# Antibody Fv variants against a RelE/ParE family toxin

The target is a type II toxin-antitoxin system RelE/ParE family toxin.

Target sequence: MPRLIVTERAVEGLERCRRFLSRKAPEAARRAAQIISQQLLHLEKTPAIGRPVDGPPELRELVIPFGDSGYVALYLHDTNDDTVYVLAFRHQHEAGY

Starting Fv, numbered sequentially along each chain: VH: QVQLVQSGAEVKKPGASVKVSCKASGYTFDDYYMHWVRQAPGQGLEWMGYIYFLMSLPNYHQNFKDRVTMTRDTSISTAYMELSRLRSDDTAVYYCARMGASDEYGDALAPWGQGTTVTVSS VL: DIVMSQSPSSLSASVGDRVTITCKSSQSLLDSDDGDNLLAWYQQKPGKSPKLLIYWASTRASGVPDRFSGSGSGTDFTLTISSLQPEDFATYYCQQTNFKPTFGQGTKLEIK

Co-folded model of the target and the binder:
């Protein structure tokens, strides 16, 4: 089972998304945090679940539905060291990572 | 009400490890971050890292990442910080401090534990 | 790391004085997404743990007296004590509250 590493850039995205929602809807922010945690940890079990994206062939996006919108995690599974790297994180409505 | 109670003072020799505990009460332990901050005698506050309990994911300051491990035991609402390969300049008071996941206090730290004095002497 | 610089390092003042402490960050603390300044102020009395005073640069934490106020935006921030009381003898720290927090070096306030 691959290990999961969340990079510094992904932590920045996670914290940005949490702060934005926490101020407006604290209970929704708690639920979002639980769902995000569950989905990211699921990458340890099923690293190929996300959709392929343009760029290096191992790059994938995990779409995490939440309410009427959701979040996107950019990740790759490096099979050489059996590690899933979460590289970036954003809300679906953000222009980019 | 909301309280963080830390383990007692420790005296260690260089090269040893120390594990400080921080027992939380009065809130839902799993919904929060626990930060660790230390203060050497006569010095300011130095952030060491945090653990976010929902993801079991620590985030360590670069100066400590090779020597520190932050963990939790949710069944007893307790966070732990272990610092290995101790040296004399690790002598400090070590604090745990809570940060809310639901934006209580704007990512600031409240409350703080009472502190745990760790003395490293040859 | 975001460097936090406090000024002055220490000061003495009398009960009833107005006191200001400044804090500068090496980069903007204004969160472009929601408009909050990610800056907190703490009070630490000798032998005690820090106590939160101000978060989001200007919002007082629960139970903090009205004489404490915070101001500023971007890189420049100020903590003001409008009428100094004997119990305000302490060291004060600013902290940026981003994902990798850092603290200012502290300002020791002595009351004459």
């Amino acid at each position: 089972m691959p290990r999961l590493i969340v990079t510094e850039r992904a932590v920045e995205g996670l914290e940005r998304c949490r702060r934005f929602l926490s101020r407006k809807a604290p209970e929704a922010a708690r639920r979002a945090a639980q769902i995000i945690s569950q989905q990211l940890l699921h990458l340890e079990k099923t690293p190929a679940i996300g959709r392929p994206v343009d760029g290096p062939p191992e790059l994938r996006e995990l779409v995490i539905p939440f309410g009427d919108s959701g979040y996107v995690a950019l990740y790759l599974h490096d099979t050489n060291d059996d590690t899933v790297y979460v590289l970036a994180f954003r809300h679906q409505h953000e222009a980019g990572y | 009400q909301v309280q963080l109670v830390q383990s007692g003072a420790e005296v260690k020799k260089p090269g040893a490890s120390v594990k400080v505990s921080c027992k939380a009460s009065g809130y839902t332990f799993d919904d929060y971050y626990m930060h660790w901050v230390r203060q050497a005698p006569g010095q300011g506050l130095e952030w060491m890292g945090y653990i976010y309990f929902l993801m079991s994911l620590p985030n360590y300051h670069q100066n400590f990442k090779d020597r520190v491990t932050m963990t939790r035991d949710t069944s007893i609402s307790t966070a732990y910080m272990e610092l290995s390969r101790l040296r004399s300049d690790d002598t400090a008071v070590y604090y745990c401090a809570r940060m809310g996941a639901s934006d209580e206090y704007g990512d600031a730290l409240a409350p703080w534990g009472q502190g745990t004095t760790v003395t490293v002497s040859s | 790391d975001i460097v936090m610089s406090q000024s002055p390092s220490s000061l003495s003042a009398s009960v009833g004085d107005r006191v200001t402490i400044t804090c500068k960050s090496s980069q903007s603390l204004l969160d472009s997404d929601d408009g909050d300044n990610l800056l907190a102020w703490y009070q630490q009395k000798p032998g005690k743990s820090p106590k939160l005073l101000i978060y989001w640069a200007s919002t007082r934490a629960s139970g903090v007296p009205d004489r404490f106020s915070g101001s500023g935006s971007g890189t420049d921030f100020t903590l003001t004590i409008s009428s100094l009381q004997p119990e305000d003898f302490a060291t004060y720290y600013c902290q940026q509250t981003n994902f990798k927090p850092t603290f200012g070096q502290g300002t020791k306030l002595e009351i004459k």

All structures and binding outcomes here are computed predictions, and none has been checked by experiment.

## The CDR3 loops

The first mutant combines heavy-chain p.Met99Glu / light-chain p.Phe99Ile and ranks lower than the start. In CDR-H3, Glu99 forms a salt bridge with target Arg18, which methionine only grazes. In CDR-L3, Phe99 lies against target Glu8, Val11 and Glu12, whereas isoleucine meets Glu12 and Glu15. The whole pose also shifts, and neither substitution can be blamed alone. The start remains the working design.

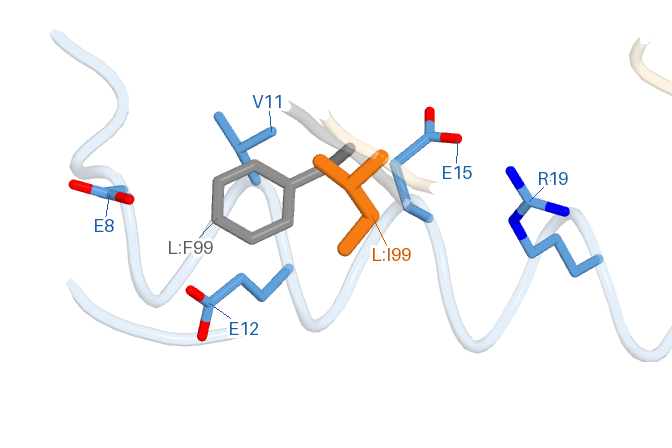
Light-chain p.Phe99Ile, old side chain in gray and new in orange, with target Glu8, Val11, Glu12, Glu15 and Arg19 in blue. In every panel, a dashed line is a polar contact in that particular model; the description keeps to bonds found in a majority of the models.

Heavy-chain p.Ser102Gly / light-chain p.Phe99His is predicted to be neutral. Glycine in CDR-H3 gives up the serine's contact with target Pro26. Histidine loses target Glu8 but stays against Val11 and Glu12, adding a hydrogen bond to the latter. Gains and losses may cancel, and the pair is not kept.

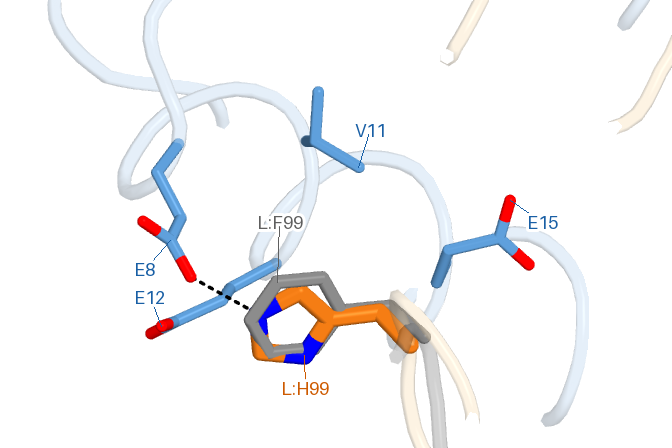
Light-chain p.Phe99His beside target Glu8, Val11, Glu12 and Glu15.

With light-chain p.Asn98Gly, the modelled interface improves. This CDR-L3 asparagine hydrogen-bonds to target Arg19, which glycine hardly reaches, so the local contacts do not explain the gain. Elsewhere, heavy-chain Leu57 picks up target Val11. Removing the side chain may let the loop settle more comfortably. Gly98 enters the working design.

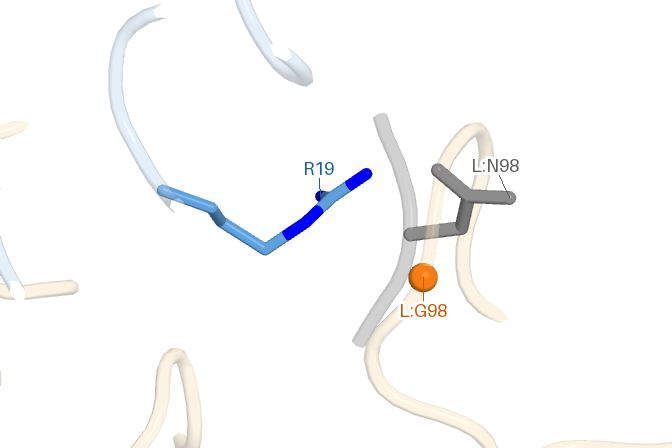
Light-chain p.Asn98Gly beside target Arg19.

## The heavy chain around target Glu15 and Arg18

Heavy-chain p.Tyr50Gln, in CDR-H2, comes out behind in the prediction. Tyrosine hydrogen-bonds to target Glu15, while the shorter, more flexible glutamine only brushes it. Heavy-chain Tyr33 also loses its hydrogen bond to target Arg18, suggesting that the two tyrosines support each other. Tyr50 stays.

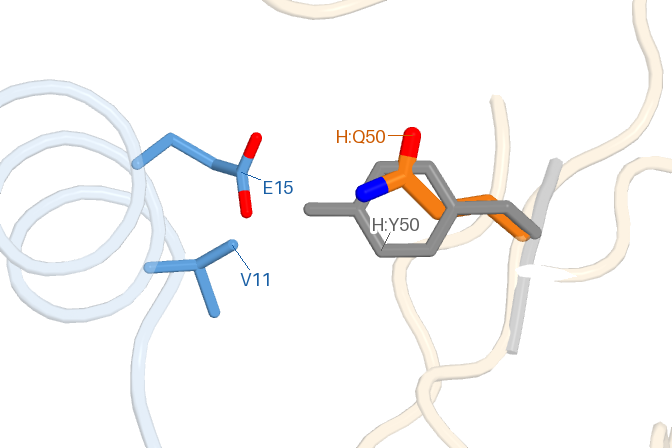
Heavy-chain p.Tyr50Gln with target Val11 and Glu15.

In CDR-H1, heavy-chain p.Tyr33Lys is predicted to diminish binding. Tyrosine rests against target Glu15 and Arg18 and hydrogen-bonds to both. Lysine makes a salt bridge with the glutamate but brings a positive charge close to the arginine. A neutral polar ring probably suits these adjacent opposite charges better, and Tyr33 is retained.

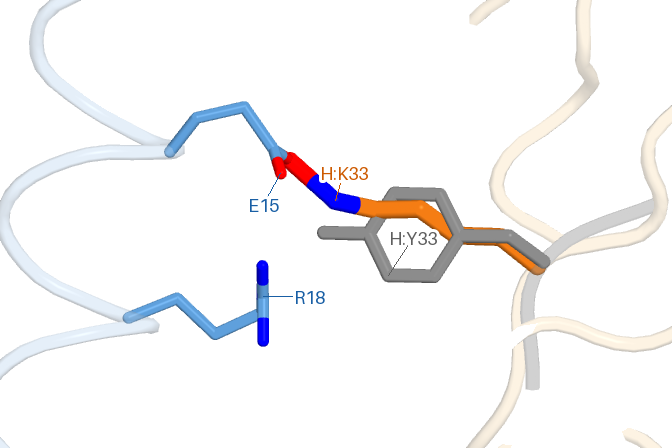
Heavy-chain p.Tyr33Lys with target Glu15 and Arg18.

Heavy-chain p.Met99Asn / p.Gly100Ser ranks higher and becomes the working design. These CDR-H3 positions have little target contact before or after, so the effect is probably indirect, perhaps through loop shape. Heavy-chain Ala101 now meets target Arg18, and heavy-chain Tyr50 meets target Val11. At target Arg30, packing by heavy-chain Phe29 replaces the contact and salt bridge of heavy-chain Asp31. The share of each substitution is unknown.

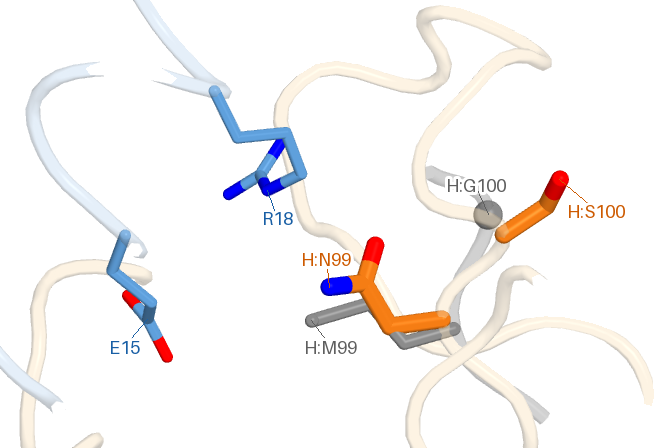
Heavy-chain p.Met99Asn / p.Gly100Ser near target Glu15 and Arg18.

## CDR-L1 and its neighbours

Light-chain p.Asp34Asn is predicted to boost binding. Aspartate simply leans on target Arg23. Asparagine keeps that contact, adds target Phe20 and hydrogen-bonds to the backbone of target Arg19, although heavy-chain Tyr50 slips off target Val11. An amide can donate a hydrogen bond where a carboxylate cannot, which plausibly explains the gain. Asn34 is carried forward.

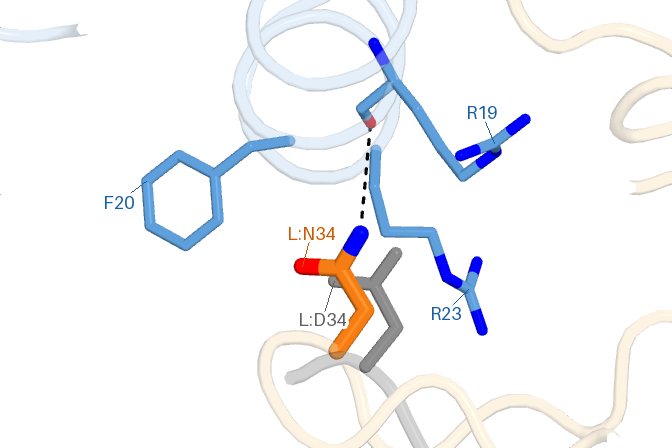
Light-chain p.Asp34Asn with target Arg19, Phe20 and Arg23.

One residue earlier, light-chain p.Asp33Glu leaves the ranking about the same. Both acids lie against target Phe20. The longer glutamate approaches the like charge of target Glu94, while heavy-chain Tyr33 gains contact with target Glu15. With no evident net benefit, Asp33 stays in the light chain.

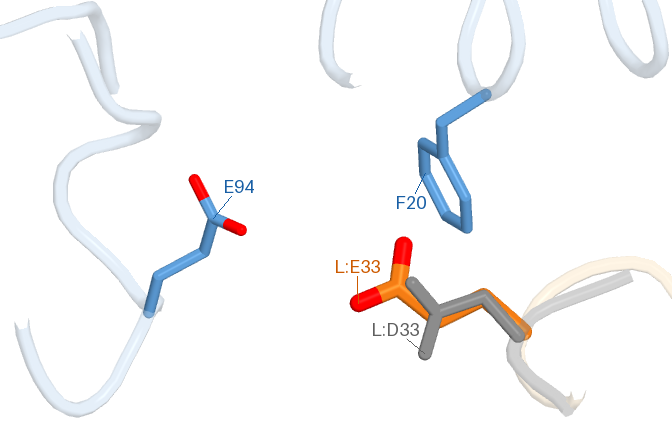
Light-chain p.Asp33Glu with target Phe20 and Glu94.

For light-chain p.Asp36Lys / p.Phe99Tyr, the modelled interface deteriorates sharply. Reversing the charge at position 36 removes a salt bridge with target Arg23 and leaves lysine without a stable partner. In CDR-L3, tyrosine keeps target Glu12 and Glu15 but loses Glu8 and Val11. Light-chain Asn34 also loses its backbone hydrogen bond and its contact with target Phe20. Either substitution or both could be responsible, and neither is kept.

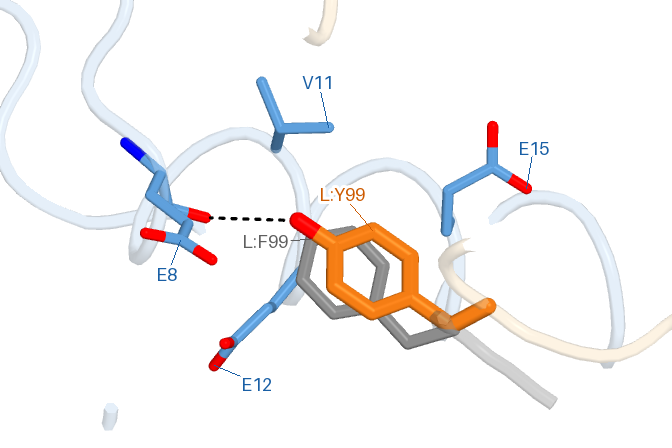
Light-chain p.Phe99Tyr with target Glu8, Val11, Glu12 and Glu15.

## The CDR1 loops

Heavy-chain p.Tyr33Trp ranks lower than the working design. Both rings rest against target Arg18, but only tyrosine hydrogen-bonds to it. Lysine lacks that bond too, so the tyrosine hydroxyl appears to matter more than added ring area. The substitution is dropped.

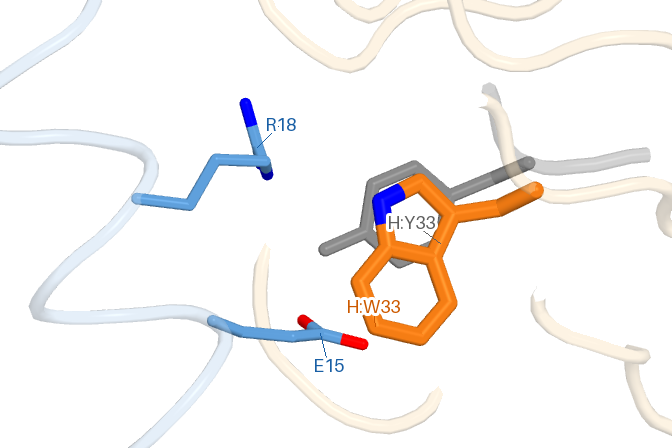
Heavy-chain p.Tyr33Trp beside target Glu15 and Arg18.

Light-chain p.Asp33Met comes out level in the prediction and is not adopted. Methionine touches target Phe20, as aspartate and glutamate do. Since acidic and nonpolar side chains fare alike, this contact seems not to depend on charge.

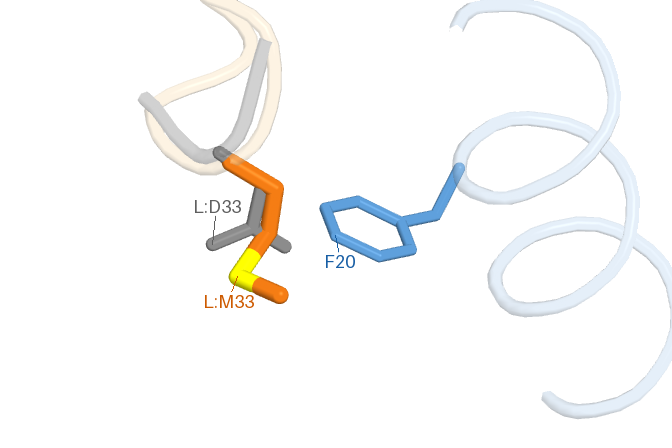
Light-chain p.Asp33Met beside target Phe20.

## CDR-L3 and CDR-H2

Light-chain p.Gly98Arg is predicted to be strongly deleterious. Glycine skims target Glu15 and Arg19, whereas arginine finds no lasting contact, and neighbouring light-chain Phe99 loses target Glu8, Val11 and Glu12. Glycine outranks both asparagine and arginine, which suggests that this part of the loop needs minimal bulk or a flexible backbone. Gly98 stays.

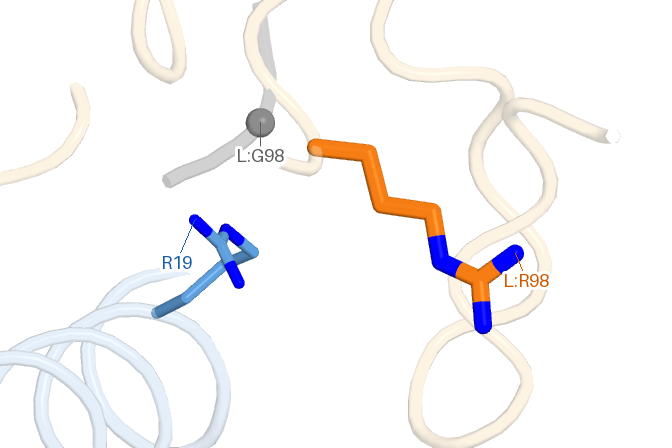
Light-chain p.Gly98Arg near target Arg19.

The heavy-chain p.Tyr52Pro mutant comes out far behind in the prediction and is set aside. Tyrosine only grazes target Ala33, and proline makes no consistent contact. Heavy-chain Asp31 and Phe53 even gain contacts with target Arg30 and Ala33, respectively, so contacts do not explain the drop. Proline may distort CDR-H2, or the lost ring may support the loop.

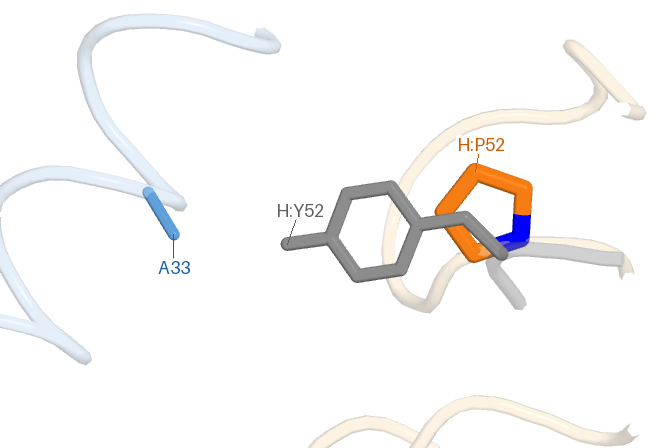
Heavy-chain p.Tyr52Pro near target Ala33.

Heavy-chain p.Tyr50His ranks far lower. Histidine sits at the edge of contact with target Val11 and Glu15, without the tyrosine's hydrogen bond to the glutamate. As with glutamine, the bond between heavy-chain Tyr33 and target Arg18 also disappears. A polar ring is apparently not enough without the reach of tyrosine, and the working design keeps Tyr50.

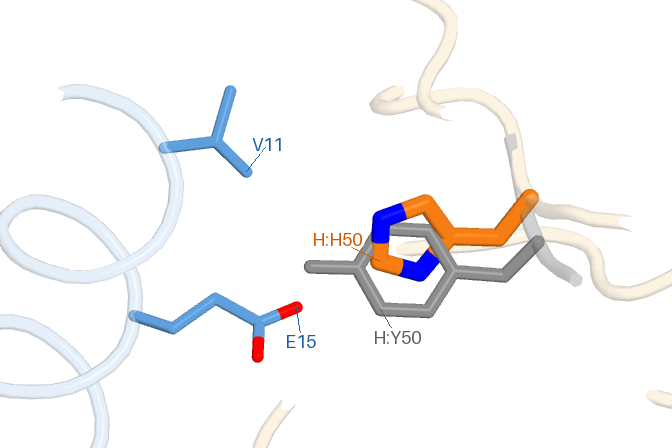
Heavy-chain p.Tyr50His with target Val11 and Glu15.

## CDR-L1 at target Phe20 and Arg23

Light-chain p.Asn34Trp is predicted to be neutral. Tryptophan keeps target Phe20 and Arg23, adds Lys24, and hydrogen-bonds to the backbone of Phe20 instead of Arg19. Elsewhere, heavy-chain Tyr50 regains target Val11 while light-chain Leu38 loses target Arg19. Unlike aspartate, asparagine and tryptophan are both neutral hydrogen-bond donors, which may matter more here than size. Asn34 stays.

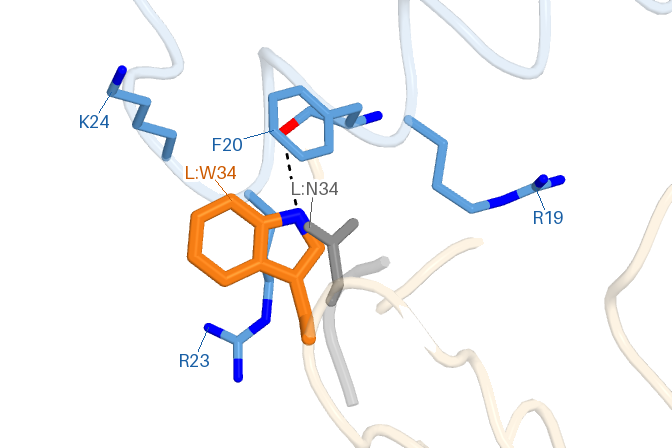
Light-chain p.Asn34Trp with target Arg19, Phe20, Arg23 and Lys24.

## The complete interface

The best design carries heavy-chain p.Met99Asn / p.Gly100Ser and light-chain p.Asp34Asn / p.Asn98Gly. It ranks far higher than the start, and its interface is predicted with confidence.

Final sequence: VH: QVQLVQSGAEVKKPGASVKVSCKASGYTFDDYYMHWVRQAPGQGLEWMGYIYFLMSLPNYHQNFKDRVTMTRDTSISTAYMELSRLRSDDTAVYYCARNSASDEYGDALAPWGQGTTVTVSS VL: DIVMSQSPSSLSASVGDRVTITCKSSQSLLDSDNGDNLLAWYQQKPGKSPKLLIYWASTRASGVPDRFSGSGSGTDFTLTISSLQPEDFATYYCQQTGFKPTFGQGTKLEIK

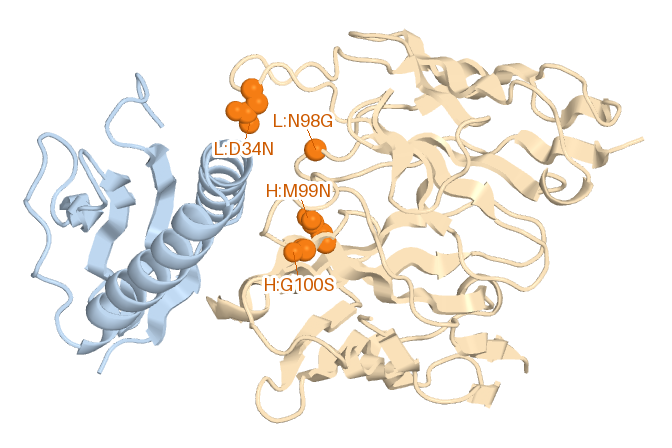
The final complex, with the target in pale blue, the binder in pale orange and the side chains that differ from the start as orange spheres.

In the heavy chain, the predictions favor tyrosines at positions 33 and 50, hydrogen-bonded to target Arg18 and Glu15, and the Asn99 and Ser100 pair in CDR-H3. In the light chain, they favor glycine at 98 and a neutral donor at 34 that reaches the target backbone, while position 33 accepts either acid or methionine.

Other contacts appear in the model but are not tested individually. Heavy-chain Leu54, Met55 and Leu57 supply nonpolar side chains to a surface including target Val6, Val11, Leu14, Ala33 and Ile36, and light-chain Phe99 covers target Val11 and nearby glutamates. Complementary charges pair heavy-chain Asp107 with target Arg18 and Arg19, light-chain Asp36 with target Arg23, and light-chain Lys100 with target Glu8.

The predictions disfavor lysine or tryptophan at heavy-chain 33, shorter polar residues at heavy-chain 50, proline at heavy-chain 52 and bulk at light-chain 98. Heavy-chain Glu99 with light-chain Ile99, and light-chain Lys36 with Tyr99, are disfavored as pairs. A new salt bridge does not ensure a better modelled interface when existing packing or hydrogen bonds are lost along the way.